# Mutating a nanobody against a Bacillota acyl carrier protein

Target, an acyl carrier protein from Bacillota: MSKVSETVFKCHTKLMKERGIERESCAELEVRRANGIDSLGIVNLILDIEEELNIDMDEYLPSIRKCKTIGEIVNIIENACA

Starting nanobody, numbered sequentially along the chain: EVQLVESGGGLVQAGDSLRLSCTASGRGVYLFLFAWFRQAPGKEREFVSVIILSDGYTDYADSVRGRFSISADSAKNTVYLQMNSLKPEDTAVYYCAVYVRFRGPHYDELVRRIHWGQGTQVTVSS

Folding the sequences together gives this model.
């Protein structure tokens, strides 16, 4: 498991916990309000990931907003880091 | 330190319009986005609208979609909320929030902060 995927799952698990959802993140989880991700949820997730990885993902935000699963977000960020 | 100044609140009739503004000031920070929240008496603060400054993306709470419009003037570090077709249910204290990034004086990391304004009262009578 890459450092990117570990970071994304950690940050998403934290976001869900803050919203009362007791679940571990994984690549198959959908980007949905039921999984803690709404308009500001996605922003908070990305900001946490940026802080952990010390990267700037502003140019990838439009692509990340189109993702349907957490795994798709991981793929975008891994490609941005390559 | 970031400072936020909201203005434009007031008392209006149902169906009227109001325009709120919020100006951010501060040195050594990079503004990432503006958001508006509101809090009615006895209720929790709720999301109203957001604008992301880098690409102009906007979003709205369902309760205000089609009636409210968010915009920004990045030259003035100012965000606006145009509120049309106001309803008594829109009565609340409206808060501006800004998300900033900056590098601390001792770090190479991006550090983001959420800063809140003091709020401006909007009252819509029936």
């Amino acid at each position: 498991m890459s450092k990117v995927s570990e970071t994304v799952f950690k940050c998403h698990t934290k976001l869900m916990k803050e919203r009362g959802i007791e679940r571990e993140s994984c690549a198959e989880l959908e980007v949905r309000r039921a999984n803690g991700i709404d308009s500001l949820g996605i922003v908070n997730l990305i900001l946490d990931i940026e802080e952990e990885l010390n990267i700037d993902m502003d140019e990838y935000l439009p692509s990340i907003r189109k993702c349907k699963t957490i795994g798709e977000i991981v793929n975008i960020i891994e490609n941005a880091c390559a | 330190e970031v400072q936020l100044v909201e203005s434009g609140g007031g008392l209006v009739q149902a169906g009227d319009s109001l325009r709120l503004s919020c100006t951010a000031s501060g040195r050594g920070v990079y503004l990432f986005l503006f958001a508006w929240f509101r809090q009615a008496p006895g209720k929790e603060r709720e999301f109203v609208s957001v604008i992301i400054l880098s690409d102009g993306y906007t979003d709205y709470a369902d309760s205000v979609r089609g009636r409210f419009s968010i915009s920004a003037d990045s030259a003035k570090n100012t965000v606006y909320l145009q509120m049309n077709s106001l309803k008594p249910e829109d009565t609340a204290v409206y808060y501006c929030a800004v998300y900033v990034r900056f590098r601390g004086p001792h770090y190479d990391e991006l550090v983001r902060r959420i800063h809140w304004g003091q709020g401006t009262q909007v009252t819509v009578s029936s």

All structures and effects described here are computed predictions, not measurements, and real binding may differ.

## Round 1: R112H

Binder R112, in CDR3, only grazes target E51. Replacing it with histidine is predicted to stabilize the complex, and the variant becomes the parent. H112 rests against target L47 and E51 and hydrogen bonds to E51, while binder Y99 gains a bond to target N44. A compact polar ring probably fits this helix surface better than a long arginine.

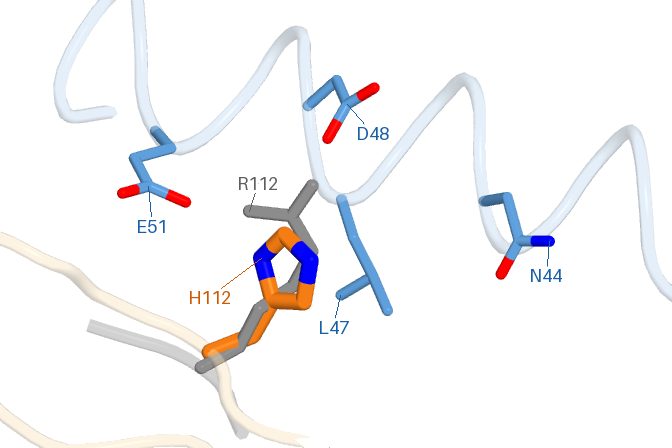
R112H, with the old side chain gray, the new one orange, and target N44, L47, D48 and E51 blue. Dashes in these pictures mark polar contacts in a single prediction; a bond that most other predictions lack is treated as absent in the text.

## Round 2: V50Y

In CDR2, V50 scarcely reaches target L40. Tyrosine is predicted to boost binding and is carried forward. Y50 lies against target S39, L40 and V43 and hydrogen bonds to the S39 backbone, apparently filling space that valine leaves empty.

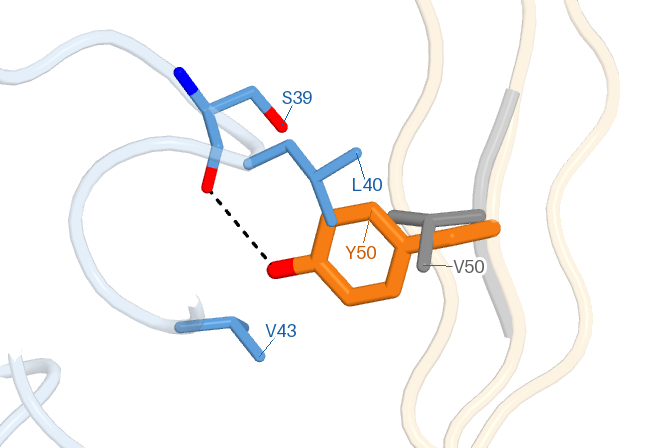
V50Y with target S39, L40 and V43.

## Round 3: E109R

This mutation reverses the charge of CDR3 residue E109, which brushes target N54. It is predicted to be advantageous and joins the parent. R109 only skims target E51 and N54, though binder H112 gains a hydrogen bond to target E50. The benefit may come from better charge complementarity with an acidic surface.

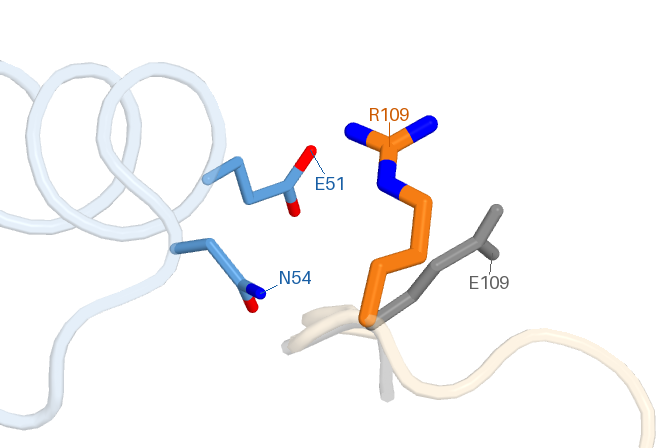
E109R with target E51 and N54.

## Round 4: H112F

The parent's H112 touches target L47, E50 and E51 and hydrogen bonds to both glutamates. With phenylalanine here, the variant is expected to be a weaker binder and is dropped. F112 keeps the L47 and E51 packing and a bond from its own backbone, but its ring cannot replace the side-chain hydrogen bonds, a likely cause of the loss.

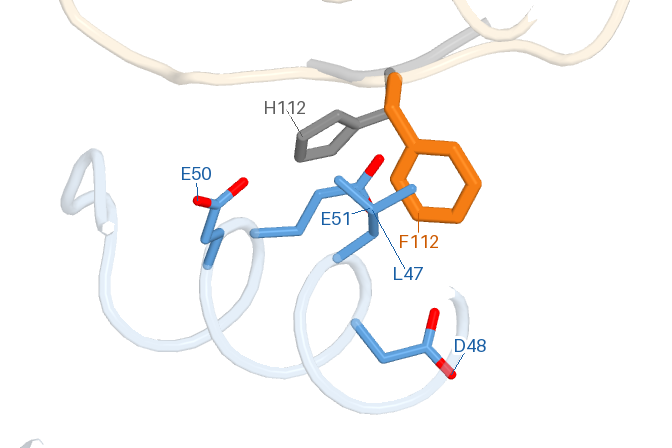
H112F with target L47, D48, E50 and E51.

## Round 5: Y99H

Y99 in CDR3 leans on target L47. Histidine is predicted to destabilize the complex severely, so tyrosine stays. H99 still meets L47, but a smaller, more polar ring may cover this hydrophobic patch poorly. Binder H112 also loses its backbone bond to target E51.

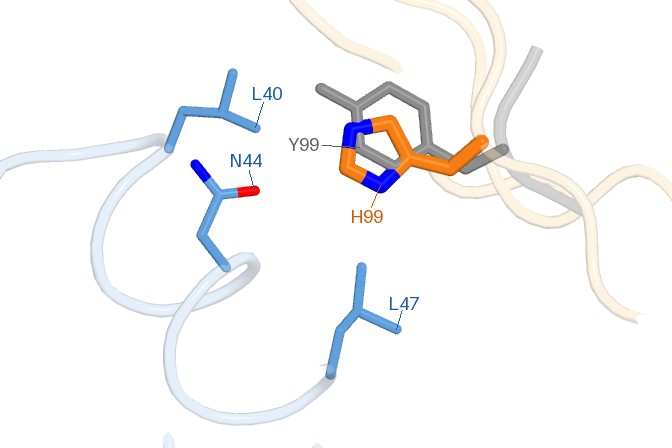
Y99H with target L40, N44 and L47.

## Round 6: R101D

CDR3 residue R101 forms salt bridges with target E50, D56 and D58. Aspartate is predicted to be highly damaging and is rejected. D101 makes no lasting contact, presumably because the acidic cluster repels its negative charge.

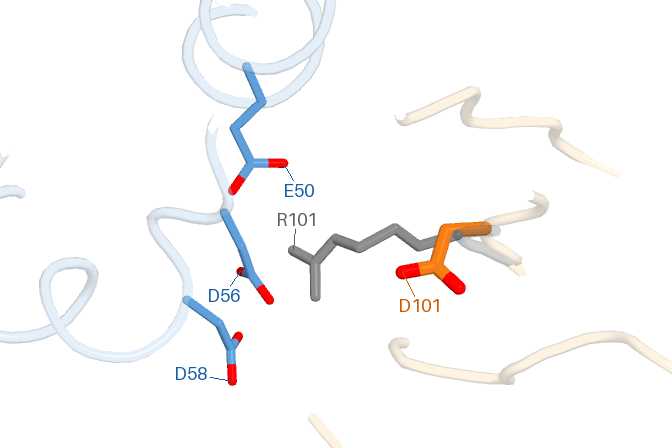
R101D with target E50, D56 and D58.

## Round 7: R101K

Lysine now replaces the arginine bridging target E50, D56 and D58. The mutation is predicted to be tolerated, with no clear gain, and the parent is unchanged. K101 preserves the salt bridges and also touches target L47, suggesting that either long cation can serve.

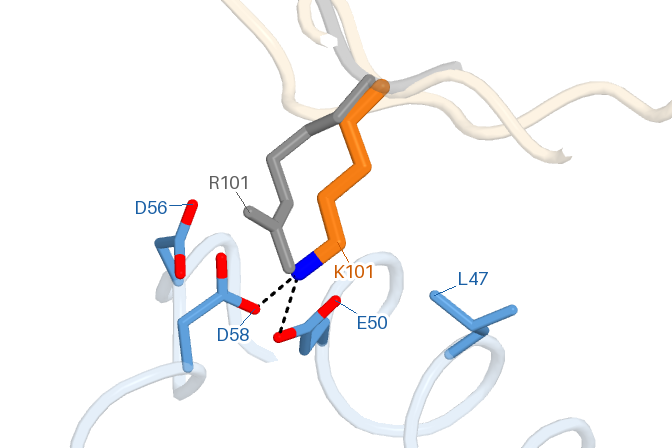
R101K with target L47, E50, D56 and D58.

## Round 8: R101G

Glycine removes the same salt-bridging side chain altogether. This is predicted to diminish binding sharply, and R101 is retained. G101 has no stable partner on the target. Since glycine adds no repelling charge, losing the bridges seems costly in itself, although extra loop flexibility may contribute.

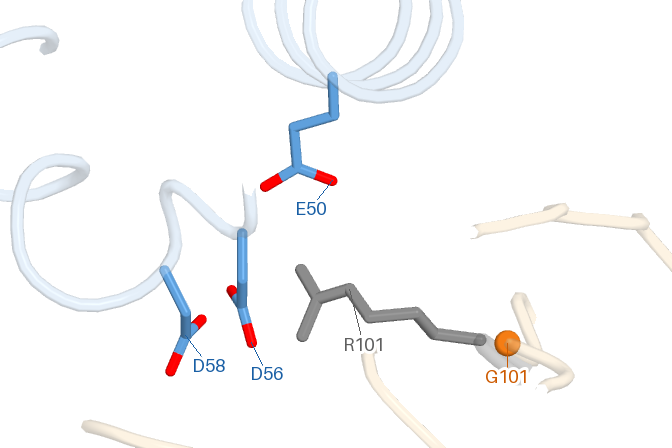
R101G with target E50, D56 and D58.

## Round 9: S54A

S54 in CDR2 sits against target D58. Alanine is predicted to leave binding about the same and is not adopted. A54 makes the same contact, so the serine hydroxyl appears dispensable.

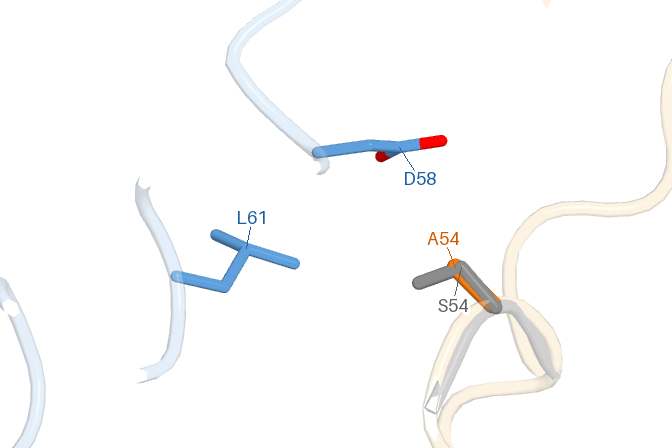
S54A with target D58 and L61.

## Round 10: Y30T/Y50V/Y99W/V111K

In the parent, CDR1 residue Y30 hydrogen bonds to target D58, and Y50 covers target S39, L40 and V43. In CDR3, Y99 contacts target L47 and V111 grazes target E51. The combination is predicted to destabilize the complex and is discarded.

W99 adds contacts with target L40 and N44, and K111 settles against E51. However, T30 releases D58 and V50 keeps only L40. These losses may outweigh the gains, in line with round 2, but the effects are not separated.

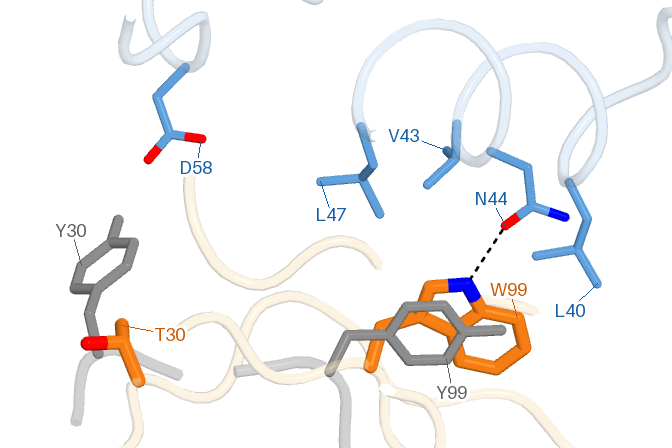
Y99W and Y30T with target L40, V43, N44, L47 and D58.

## Round 11: Y30F/F32L/D55E/R101P

Binder Y30 bonds to target D58, and its CDR1 neighbor F32 touches target L47 and L61. D55 in CDR2 pairs with target R65, and R101 with the acidic cluster. Changing them together is predicted to be very damaging, so the parent stands.

The variant cannot be placed reliably on the target, leaving its contacts unknown. Loss of the cation at 101 is a plausible contributor, given rounds 6 and 8.

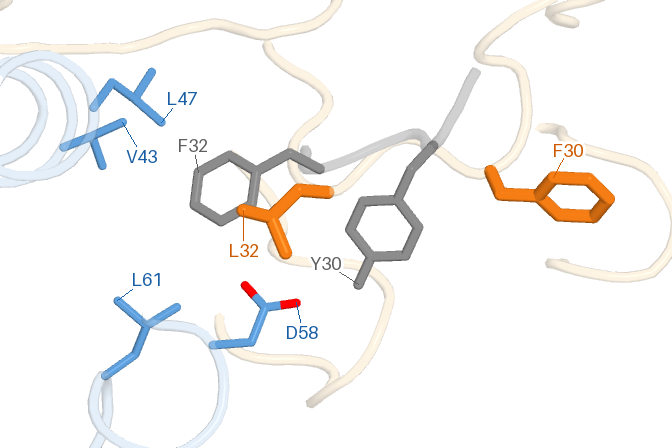
F32L and Y30F, laid onto the parent's pose, with target V43, L47, D58 and L61.

## Round 12: F32V

Binder F32 spans target L47 and L61. Shrinking it to valine is predicted to be roughly neutral, and the parent keeps F32. V32 holds only L47, while binder L33 gains contact with target L40 and binder Y99 bonds to target N44. Such adjustments may offset the missing ring.

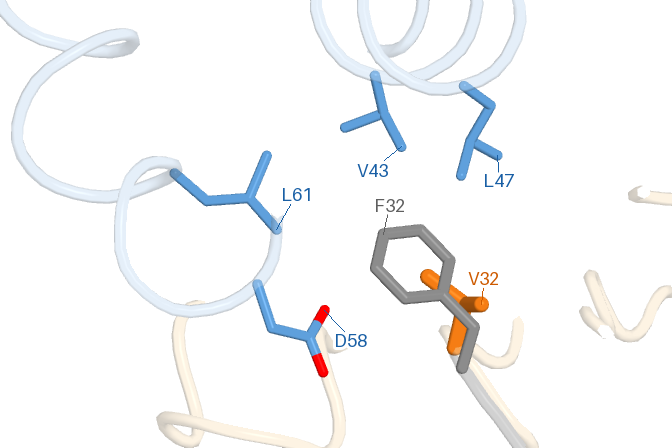
F32V with target V43, L47, D58 and L61.

## Round 13: Y50I/R103Y/L110S/H112M

Binder Y50 covers the patch around target L40. In CDR3, R103 and the L110 backbone bond to target N54, L110 touches target E50, and H112 bonds to target E50 and E51. The variant is expected to be a much weaker binder and is set aside.

Y103 bonds to target D56 instead, I50 and S110 hardly reach the target, and M112 keeps only target L47. Losing packing and hydrogen bonds at several sites probably adds up.

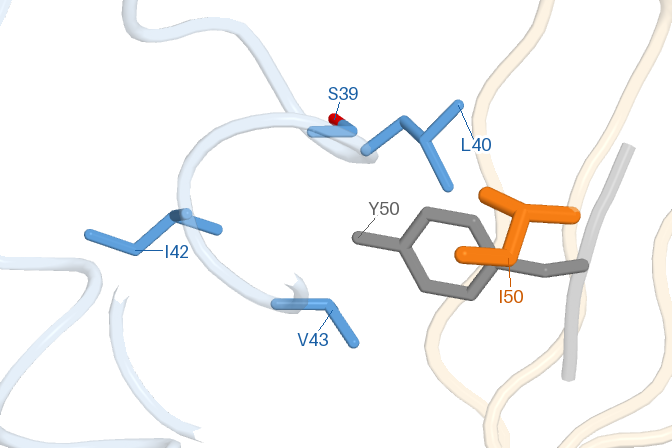
Y50I with target S39, L40, I42 and V43.

## Round 14: Y30A/S54V/D55Y/Y99F

Binder Y30 and S54 meet target D58, D55 pairs with target R65, and Y99 rests on target L47. These mutations are predicted to diminish binding greatly, and none is kept.

V54 and F99 preserve their packing, and Y55 lies along target D58, L61 and P62, bonding to the D58 backbone. That may not repay the lost R65 salt bridge and Y30 hydrogen bond, though no single cause is isolated.

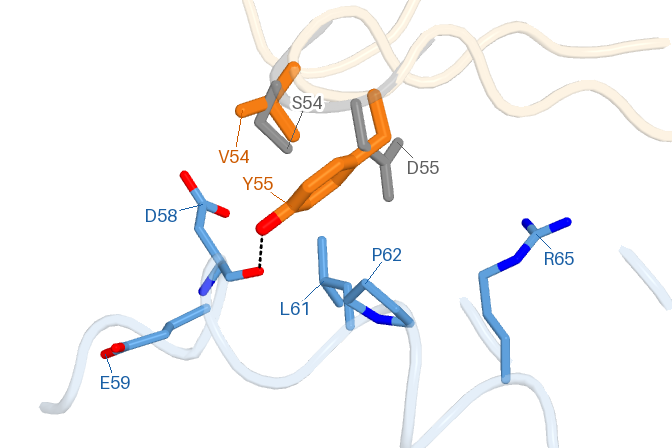
D55Y and S54V with target D58, E59, L61, P62 and R65.

## Round 15: Y30I/F32A/Y50V/I52T

All these side chains shrink. Binder Y30 bonds to target D58, F32 touches target L47 and L61, Y50 covers the target's L40 patch, and I52 in CDR2 also meets L61. The set is predicted to destabilize the complex strongly and is rejected.

T52 gains a hydrogen bond to target R65, but I30 and A32 disengage and V50 merely brushes target S39. Too much buried surface is probably removed at once.

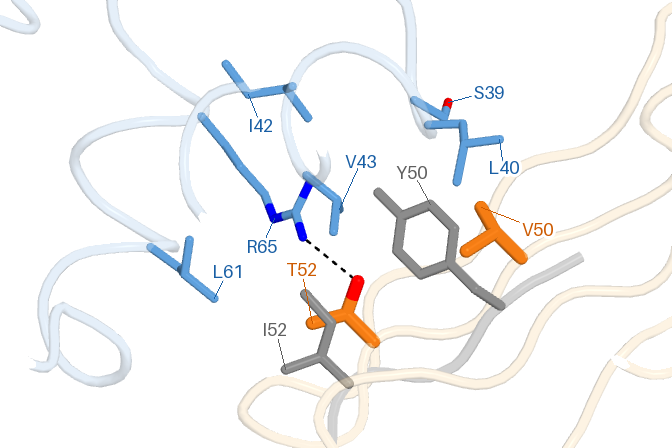
Y50V and I52T with target S39, L40, I42, V43, L61 and R65.

## Round 16: F32V/Y57F/R101K/D108G

Binder F32 contacts target L47 and L61, and Y57 in CDR2 lies against target R65. In CDR3, R101 bridges the acidic cluster and D108 skims target N54. Together the mutations are predicted to boost binding, giving a new parent.

V32 keeps L47, F57 keeps R65 and K101 keeps the salt bridges, while binder L33 and Y99 gain contact with target L40. G108 remains peripheral. F32V and R101K are each neutral alone, so removing a negative charge near an acidic target may help, but Y57F or a combined effect could also be responsible.

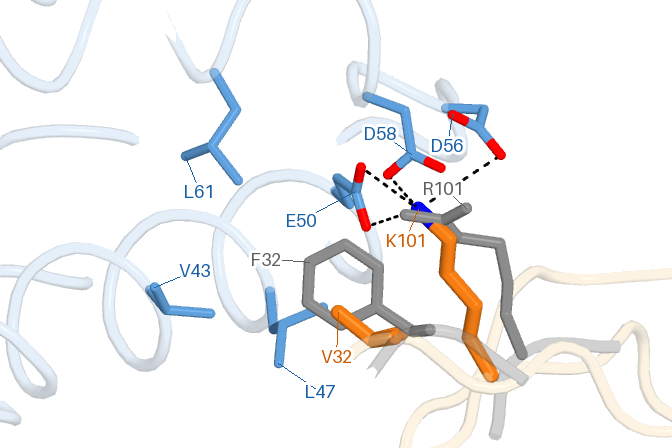
R101K and F32V with target V43, L47, E50, D56, D58 and L61.

## Round 17: Y50W

Binder Y50 now bonds to both the backbone and side chain of target S39 and touches target L40 and V43. Tryptophan is predicted to be damaging, so tyrosine remains. W50 still bonds to S39 and meets L40, but loses the backbone bond and V43. The bulkier ring seems to fit less closely.

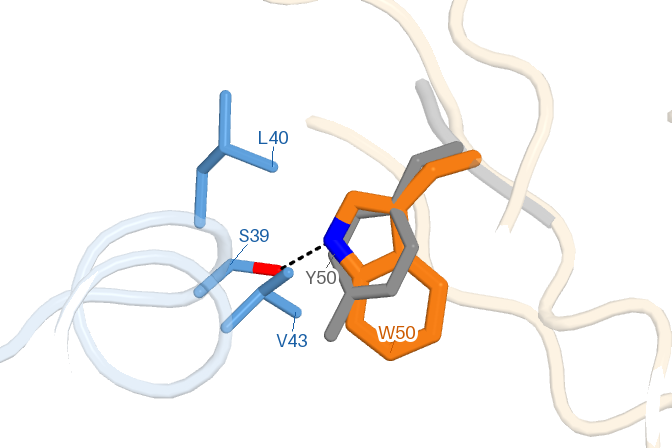
Y50W with target S39, L40 and V43.

## The final design

The round 16 variant is the best overall and is expected to be a much stronger binder than the start. It carries F32V/V50Y/Y57F/R101K/D108G/E109R/R112H.

Final sequence: EVQLVESGGGLVQAGDSLRLSCTASGRGVYLVLFAWFRQAPGKEREFVSYIILSDGFTDYADSVRGRFSISADSAKNTVYLQMNSLKPEDTAVYYCAVYVKFRGPHYGRLVHRIHWGQGTQVTVSS

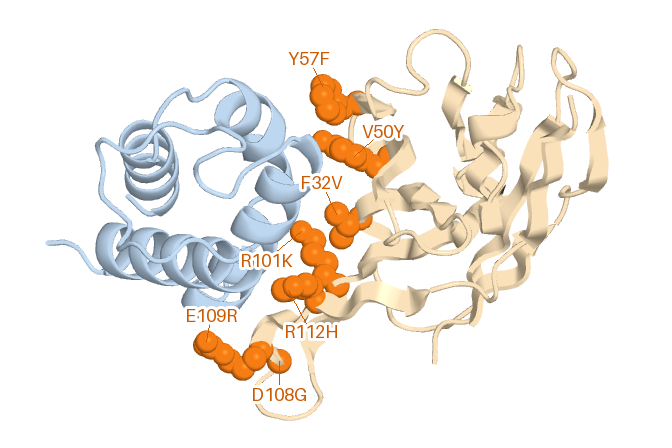
The final complex, with the target pale blue, the binder pale orange and side chains that differ from the start as orange spheres.

## What this target wants from a binder

The predictions favor lysine or arginine at binder position 101, facing target E50, D56 and D58. They favor tyrosines at 50 and 99, which cover target L40, V43 and L47 while bonding to target S39 and N44. At 112 they prefer histidine, which combines packing on target L47 with hydrogen bonding to target E51.

At the binder's rim, arginine is preferred to glutamate at 109. Binder Y30 and D55, partners of target D58 and R65, seem worth keeping, although they are changed only in combinations. Binder positions 32 and 54 tolerate valine and alanine, respectively.

The predictions disfavor removing or reversing the charge at 101, histidine at 99, phenylalanine at 112, valine or tryptophan at 50, and shrinking several contacting side chains together.